# Designing a minibinder for a Streptomyces DUF6082 protein

This site on a DUF6082 family protein from Streptomyces mixes aromatic and aliphatic side chains with amides and charged groups. A binder has to cover the greasy surfaces without leaving polar groups cut off from both water and hydrogen-bond partners.

Target sequence: MNISTSILLAGVTAAAVGAARIVQETRHQRQRNETVLAGHQIEWLSQVSANADLAEMWAPVGVEARAYQEYMTANRMFCQLSLRNRLGFVTERQLPFHASALMNVEACRRYWARFAAVREEEAIGDEVAEKFNAAMHIAFHAHDQTQSASASAAR

Starting minibinder, 64 residues in three helices: MSEEEKEELEKLKKIYENMSFISYKELSKLARNGILSEEELKEAFEEYLKELKELKEKIKKKAK

Predicted structure:
């Protein structure tokens, strides 16, 4: 057993207890940091949604400022719900109701149709985000089925 | 403009579009694992926006 291996093994038992506590504190600090950043994101989305000059500044090349504002309004609503869900203010049991409410907004349906794949890709490895996206997906498709049934009945 | 240049331009446009519709994942990258003050976190978010704006300007120049 070489010196490097002996140093590693001698440190493993003492580090195991300390590592568990450091991991918990690191997760809490990361969650706090993410919550502060989510607040800034939501503020920025609110500003862009409400201000056509900002929307024009930030809109992708070839995207009209008003179309961008509609996407950013929807994005803000998803970000707010996602944050409330992550913080436990909207439980897993409550999430389907809120997801359905978002999908009643046409702009939210257009946003989800365009960006669901990106959000699902970004959520890989994040169980909370994966569950959130699954609830949005279910509500998105349930809305389409309800609209098709209503249209057929009204005829 | 060559087909390779057109493909690179479209790739950059797609990157900007996805970043400008920011999801939680991009914020998670900014959060890091350290003790950061609220001011440091605000500065990190502002730097992200600055980088995003620089990308838009790069795309505009390449599209001309």
């Amino acid at each position: 057993m070489n010196i490097s291996t002996s140093i590693l093994l001698a440190g493993v038992t003492a580090a195991a207890v300390g590592a568990a506590r450091i991991v918990q504190e690191t997760r809490h600090q990361r969650q706090r940091n993410e919550t502060v950043l989510a607040g800034h994101q939501i503020e920025w989305l609110s500003q862009v949604s409400a201000n056509a000059d900002l929307a024009e500044m930030w809109a992708p090349v070839g995207v009209e400022a008003r179309a961008y504002q509609e996407y950013m309004t929807a994005n803000r609503m998803f970000c707010q719900l996602s944050l409330r869900n992550r913080l436990g203010f909207v439980t897993e049991r409550q999430l389907p109701f809120h997801a359905s409410a978002l999908m009643n907004v046409e702009a939210c349906r257009r946003y989800w149709a365009r960006f669901a794949a990106v959000r699902e890709e970004e959520a890989i490895g994040d169980e909370v985000a994966e569950k959130f996206n699954a609830a949005m997906h279910i509500a998105f498709h349930a809305h389409d089925q309800t609209q098709s049934a209503s249209a057929s009945a009204a005829r | 403009m060559s087909e390779e240049e057109k493909e690179e331009l479209e790739k950059l446009k797609k990157i900007y579009e996805n970043m400008s519709f920011i999801s939680y994942k991009e914020l998670s990258k900014l959060a890091r694992n350290g003790i950061l003050s609220e001011e440091e976190l605000k500065e990190a978010f502002e730097e992200y926006l600055k980088e995003l704006k620089e990308l838009k300007e790069k795309i505009k120049k390449k599209a001309k």

Every structure and outcome here is computed, and none has been tested experimentally. Each variant is compared with the parent sequence, meaning the best design so far. Substitutions are always in the binder, and because they come in groups, their individual roles can only be inferred.

## 1. S20V + I22G + K53M

Q: Binder S20, in helix 1, touches target Y68, loop residue I22 meets target Q41 and W44, and K53, in helix 3, lies against target M57 and W58. What does S20V + I22G + K53M do?

A: Predicted affinity increases, and this becomes the parent sequence. V20 touches target W44, P60 and Y68, the G22 backbone hydrogen-bonds to target N75, and M53 keeps lysine's partners. Valine and methionine probably suit these nonpolar surfaces, while glycine may let the loop settle.

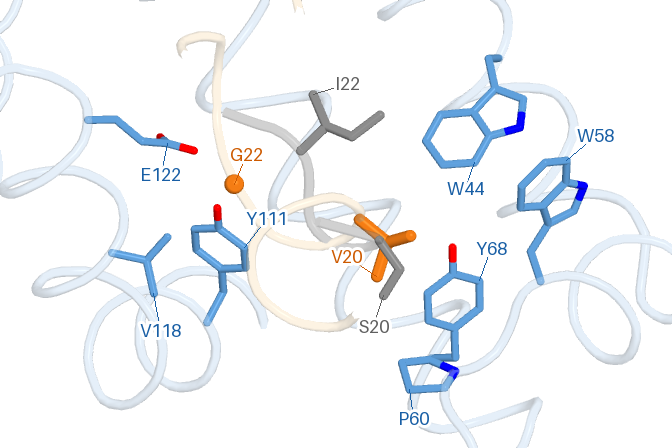
I22G and S20V near target W44, P60 and Y68, with old side chains gray, new ones orange and target residues blue. Only one of the repeated predictions is pictured each time, with dashes for its possible hydrogen bonds; the discussion ignores those that don't recur across predictions.

## 2. G22S + K25Y + L52M

Q: Binder G22 bonds to target N75, K25 in helix 2 rests on target E122, and L52 in helix 3 touches target W58. How does G22S + K25Y + L52M fare?

A: It is predicted to bind more weakly. S22 adds a backbone bond to target Q41, Y25 reaches target S82 and A129, and M52 adds target W44. Backbone bonds lost at binder S23, S28 and R32 may outweigh these gains.

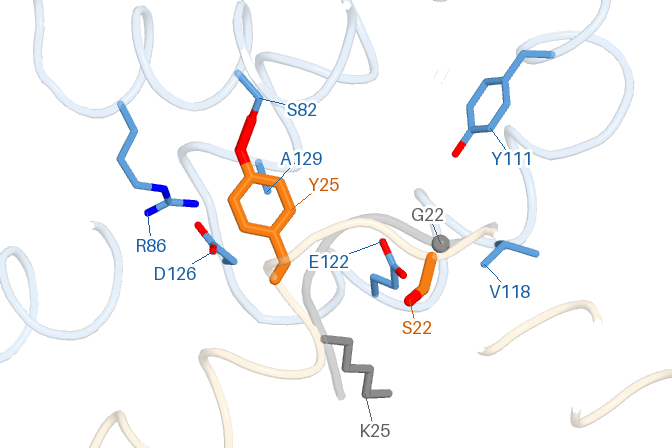
K25Y and G22S with target S82, E122 and A129.

## 3. S23D + M53Q + I59V

Q: Binder loop residue S23 hydrogen-bonds to target Q41 and E122. In helix 3, M53 covers target M57 and W58, and I59 touches target V61. What follows from S23D + M53Q + I59V?

A: Predicted affinity decreases sharply, and no reliable pose emerges. Aspartate may repel target E122, and glutamine offers less nonpolar surface than methionine.

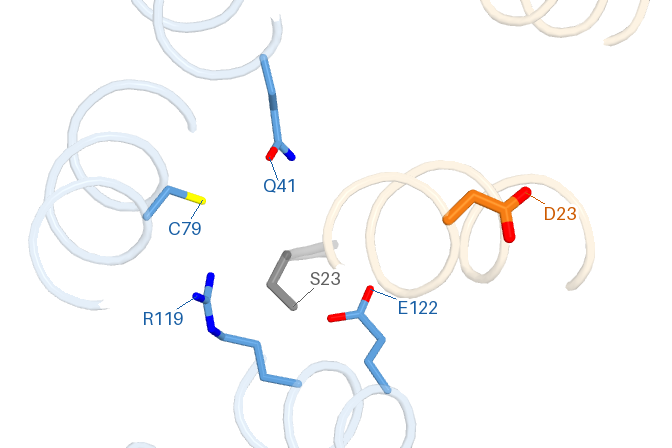
S23D, overlaid on the parent's pose, near target Q41, R119 and E122.

## 4. G22F + A31S + L49E

Q: Binder G22 bonds to target N75, A31 in helix 2 sits against target N33 and E34, and L49 in helix 3 meets target W44 and W58. Is G22F + A31S + L49E favorable?

A: It is computed to be highly unfavorable, leaving the binder's placement uncertain. Phenylalanine may crowd the loop, while glutamate would put a charge against two tryptophans.

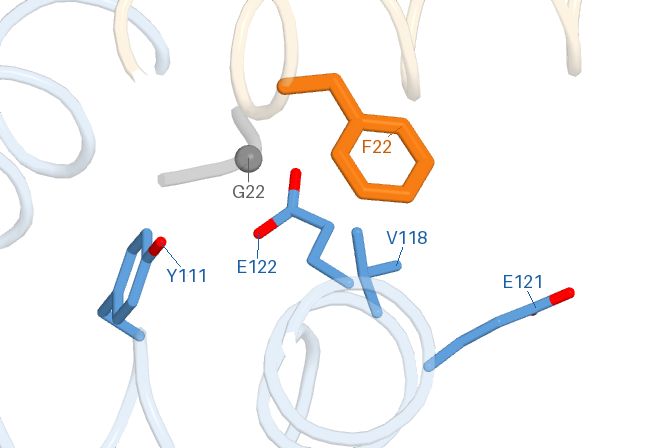
G22F, overlaid on the parent's pose, near target Y111, V118 and E122.

## 5. Y24F + L27R + L41K

Q: Binder loop residue Y24 touches target A38, L27 in helix 2 meets target L37 and Q41, and L41 in helix 3 contacts target N33, V36 and L37. What about Y24F + L27R + L41K?

A: It is predicted to bind far more weakly, with no dependable pose. Replacing two leucines with positive charges around target L37 seems a likelier cause than removing tyrosine's hydroxyl.

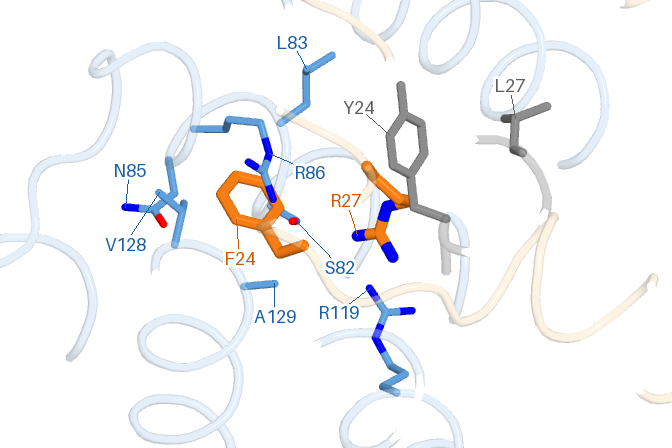
Y24F and L27R, overlaid on the parent's pose, near target S82, R86 and R119.

## 6. Y16V + V20M + S28D

Q: Binder Y16, in helix 1, bonds to the target W58 backbone and touches target P60. V20 meets target W44, P60 and Y68, and the S28 backbone, in helix 2, bonds to target R30. Does Y16V + V20M + S28D help?

A: It is expected to hurt greatly, and its contacts cannot be assigned. Valine cannot supply tyrosine's side-chain hydrogen bond, which may be part of the cost.

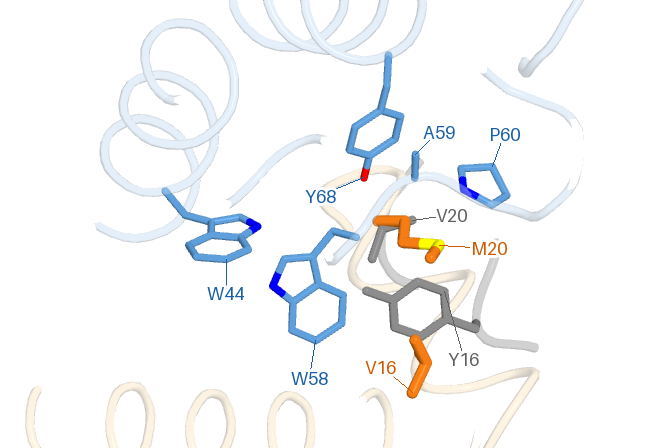
V20M and Y16V with target W44, W58, P60 and Y68.

## 7. S23A + L27D + L41F

Q: Binder S23 bonds to target Q41 and E122, while L27 and L41 share target L37. How does S23A + L27D + L41F compare?

A: Predicted affinity falls steeply, and the binding geometry is unresolved. Alanine lacks a hydroxyl for target E122, aspartate probably suits a leucine neighbor poorly, and phenylalanine may be too bulky.

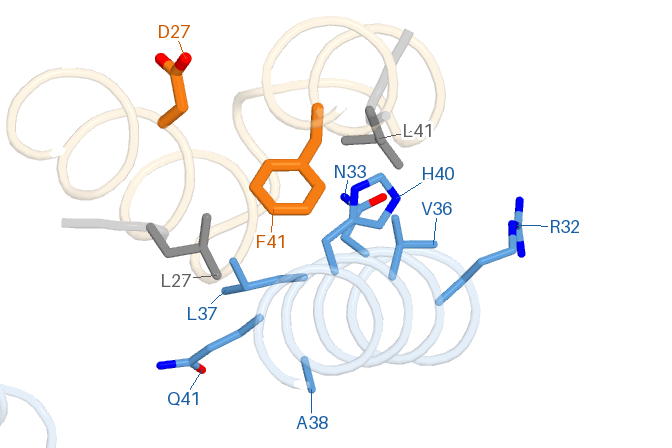
L41F and L27D with target V36, L37 and Q41.

## 8. V20K + Y24S + K25P

Q: Binder V20 lies against target W44, P60 and Y68, Y24 against target A38, and K25 against target E122. What is the effect of V20K + Y24S + K25P?

A: It is predicted to impair binding. K20 now touches target R119 and forms a salt bridge with target E122, which S24 only grazes. P25 has no lasting partner, and binder G22 loses its bond to target N75. The salt bridge apparently cannot repay the lost packing.

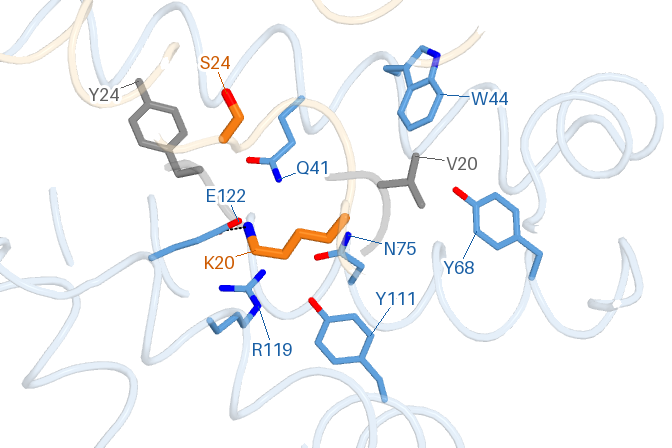
V20K and Y24S with target W44, R119 and E122.

## 9. S23T + R32Y + L41S

Q: Binder S23 bonds to target Q41 and E122, the backbone of binder R32 in helix 2 bonds to target N33, and L41 covers target N33, V36 and L37. Where does S23T + R32Y + L41S lead?

A: It is predicted to bind much more weakly. T23 keeps the bonds to target E122 and adds target R119, Y32 makes no consistent contact, and S41 hydrogen-bonds to target H40. Losing leucine's nonpolar cover is a plausible cause.

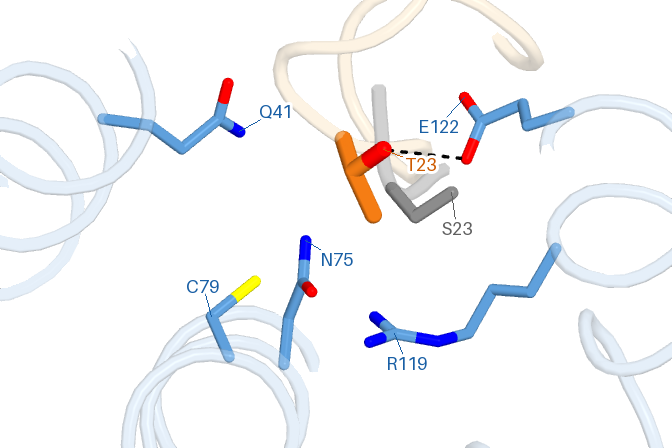
S23T with target Q41, R119 and E122.

## 10. F21E + S23N + K42S

Q: Binder F21, in helix 1, nestles among target P60, Y68, Y71, M72 and F115. S23 bonds to target Q41 and E122, and K42 in helix 3 touches target H40. How does F21E + S23N + K42S fare?

A: It is computed to be strongly unfavorable. The pose shifts, with E21 bonding to target N75 and Y111, N23 keeping only a backbone bond to target E122, and S42 bonding to target H40. Polar contacts probably cannot replace a ring in a hydrophobic pocket.

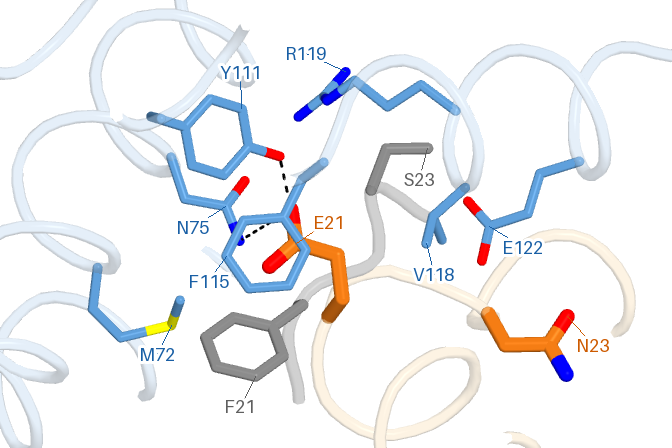
F21E and S23N with target N75, Y111, F115 and E122.

## 11. Y16K + I35V + K56S

Q: Binder Y16 meets target W58 and P60, loop residue I35 touches target Q29, and K56 in helix 3 bonds to the backbone of target E56, M57 and A59. What does Y16K + I35V + K56S do?

A: Predicted affinity decreases greatly, without a trustworthy pose. Serine is probably too short to bridge those backbone groups, and position 16 loses its ring.

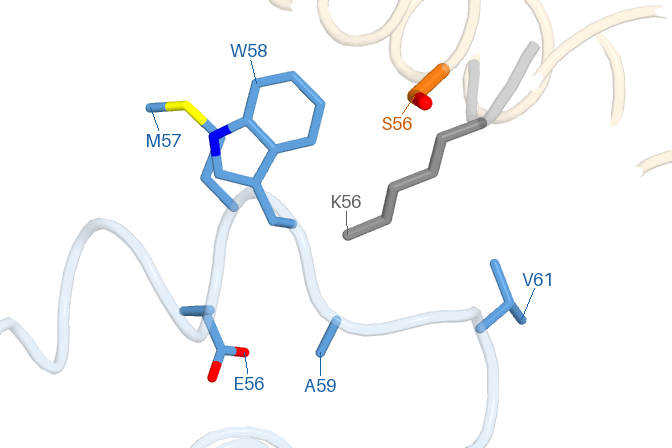
K56S, overlaid on the parent's pose, near target E56, M57 and A59.

## 12. F21L + F45L + L52F

Q: Binder F21 fills the target's aromatic pocket, F45 in helix 3 meets target H40, Q41 and W44, and L52 touches target W58. Does F21L + F45L + L52F help?

A: It is expected to hurt badly, and the binder cannot be placed with confidence. All three positions stay hydrophobic, suggesting that shape and size matter too.

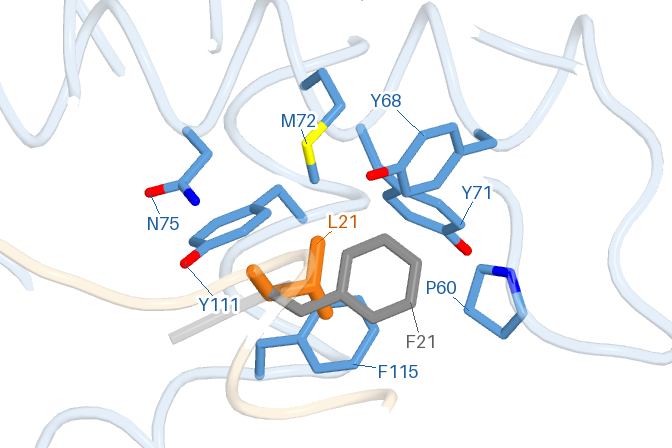
F21L, overlaid on the parent's pose, near target Y68, Y71, M72 and F115.

## 13. Y16M + G22H + S28E

Q: Binder Y16, G22 and S28 hydrogen-bond to target W58, N75 and R30, respectively. What comes of Y16M + G22H + S28E?

A: It is predicted to impair binding severely, with no clear bound arrangement. Methionine lacks tyrosine's hydroxyl, and histidine may not fit where glycine does.

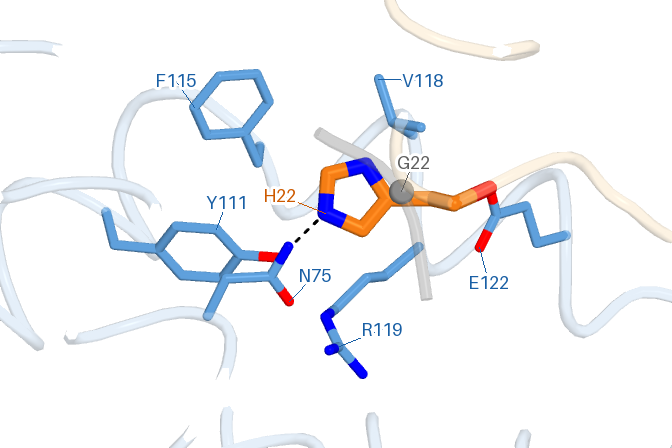
G22H with target N75, Y111 and E122.

## 14. R32F + N33L + K56L

Q: Binder R32 bonds to target N33, binder loop residue N33 touches target T26, and K56 bonds to the target backbone around M57. Is R32F + N33L + K56L favorable?

A: It is computed to be very unfavorable, and its pose is uncertain. Leucine's side chain cannot donate lysine's hydrogen bonds, though the other substitutions may contribute.

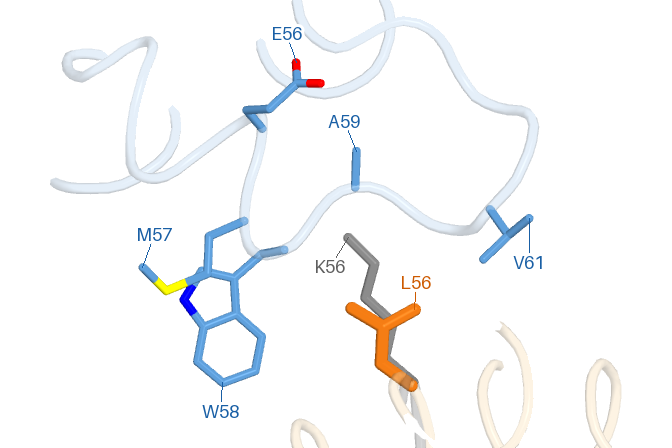
K56L, overlaid on the parent's pose, near target E56, M57 and A59.

## 15. E17T + L36A + K56S

Q: Binder E17, in helix 1, touches target P60, the backbone of loop residue L36 bonds to target R32, and K56 bonds to target E56, M57 and A59. What about E17T + L36A + K56S?

A: It is predicted to bind far more weakly, with no convincing pose. Every replacement of K56 so far accompanies a large loss, which implicates the lysine without isolating it.

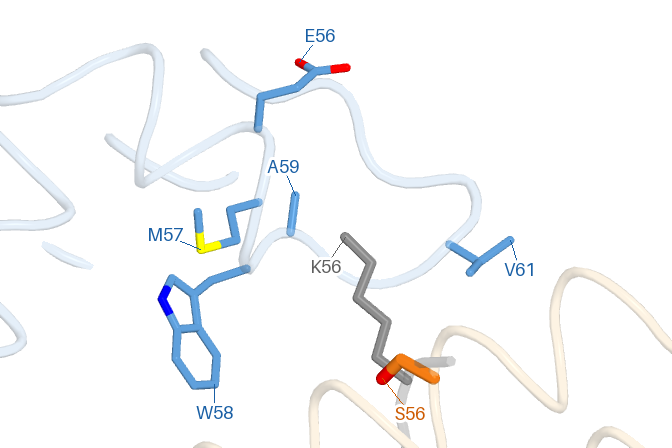
K56S, overlaid on the parent's pose, beside target E56, M57 and A59.

## 16. S28W + F45H + L49Y

Q: Binder S28 bonds to target R30, F45 lies on target H40, Q41 and W44, and L49 spans target W44 and W58. How does S28W + F45H + L49Y compare?

A: Predicted affinity drops sharply, leaving no reliable contacts to inspect. More polar rings may cover target W44 poorly, and tryptophan may crowd helix 2.

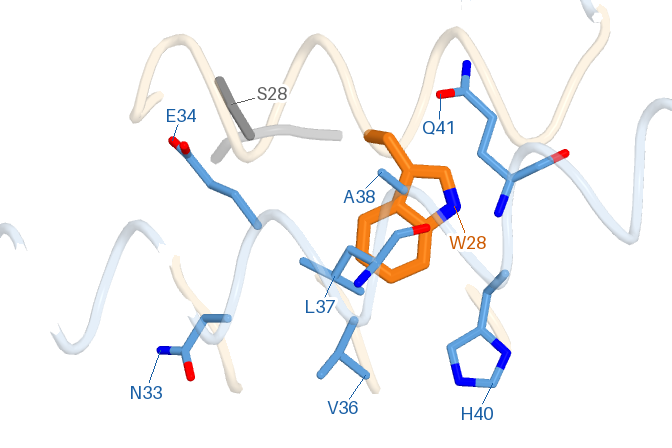
S28W, overlaid on the parent's pose, near target N33, E34 and L37.

## 17. L27Q + L49R + M53A

Q: Binder L27 touches target L37 and Q41, while L49 and M53 together cover target W44, M57 and W58. What follows from L27Q + L49R + M53A?

A: It is expected to hurt greatly, and the complex is poorly defined. Arginine's charge and alanine's small size probably spoil the nonpolar face meeting the target's tryptophans.

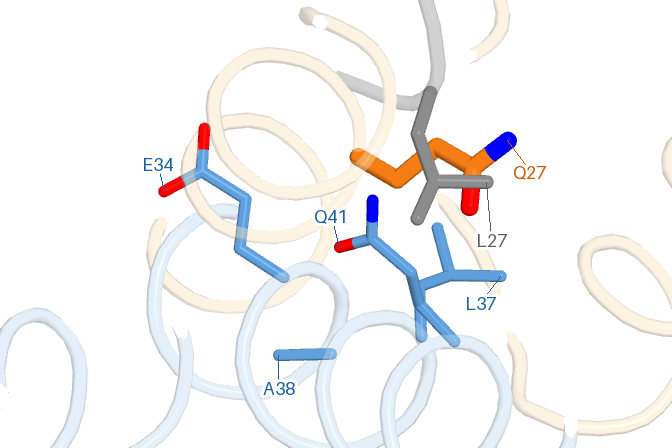
L27Q, overlaid on the parent's pose, near target L37 and Q41.

## 18. S23T + Y24F + L36Y

Q: In the binder's loops, S23 bonds to target Q41 and E122, Y24 touches target A38, and the L36 backbone bonds to target R32. What does S23T + Y24F + L36Y do?

A: It is predicted to bind more tightly and becomes the parent sequence. T23 keeps the bonds to target E122 and touches target R119, F24 lies against target Q41 and W44, and Y36 adds target A19. The pose shifts, with binder R32 forming a salt bridge to target D126 and binder L27 losing its contacts. Threonine may add packing while retaining a hydroxyl, and phenylalanine may be easier to bury than tyrosine.

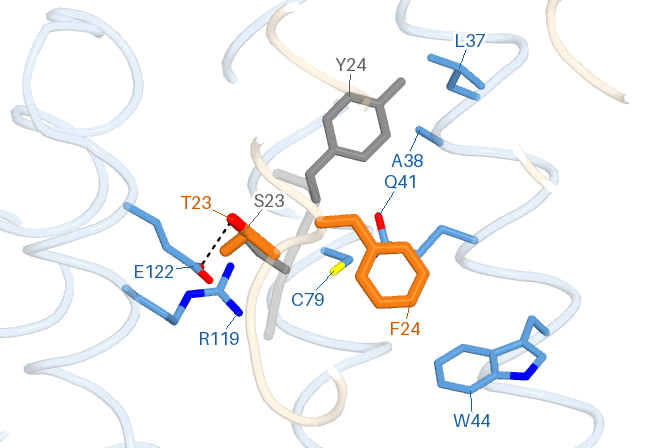
Y24F and S23T with target Q41, W44, R119 and E122.

## What this target wants from a binder

The best design overall carries S20V + I22G + S23T + Y24F + L36Y + K53M. It is predicted to bind far more tightly than the starting design, with a confidently modelled interface.

Final sequence: MSEEEKEELEKLKKIYENMVFGTFKELSKLARNGIYSEEELKEAFEEYLKELMELKEKIKKKAK

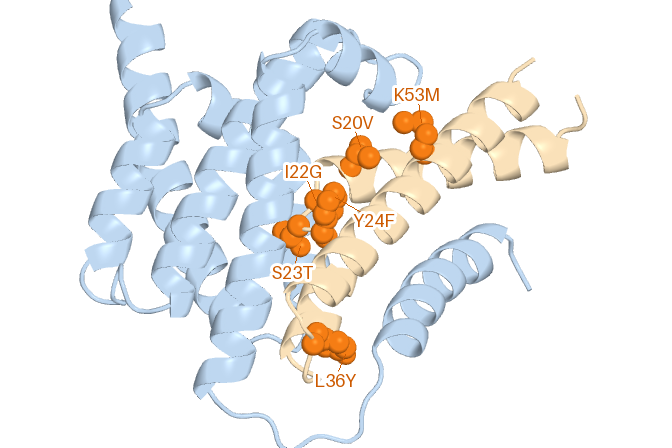
The whole final complex, with the target pale blue, the binder pale orange and side chains that differ from the start as orange spheres.

The predictions favor a hydrophobic center: binder F21 in the pocket of target P60, Y68, Y71, M72 and F115, with V20 nearby, and binder L41, F45, L49 and M53 along target L37, W44 and W58. Beside these, they favor binder Y16 and K56 as hydrogen-bond donors to the target backbone.

In the binder's loops, they favor glycine at 22, a small hydroxyl side chain at 23 facing target E122, and aromatic rings at 24 and 36. S23T and Y24F also appear in variants with much weaker predicted binding, so the support is for combinations rather than single substitutions.

The predictions argue against charged or polar residues at binder positions 21, 41, 45 and 49, bulk at 22, an acid at 23, and removal of the donors at 16 and 56.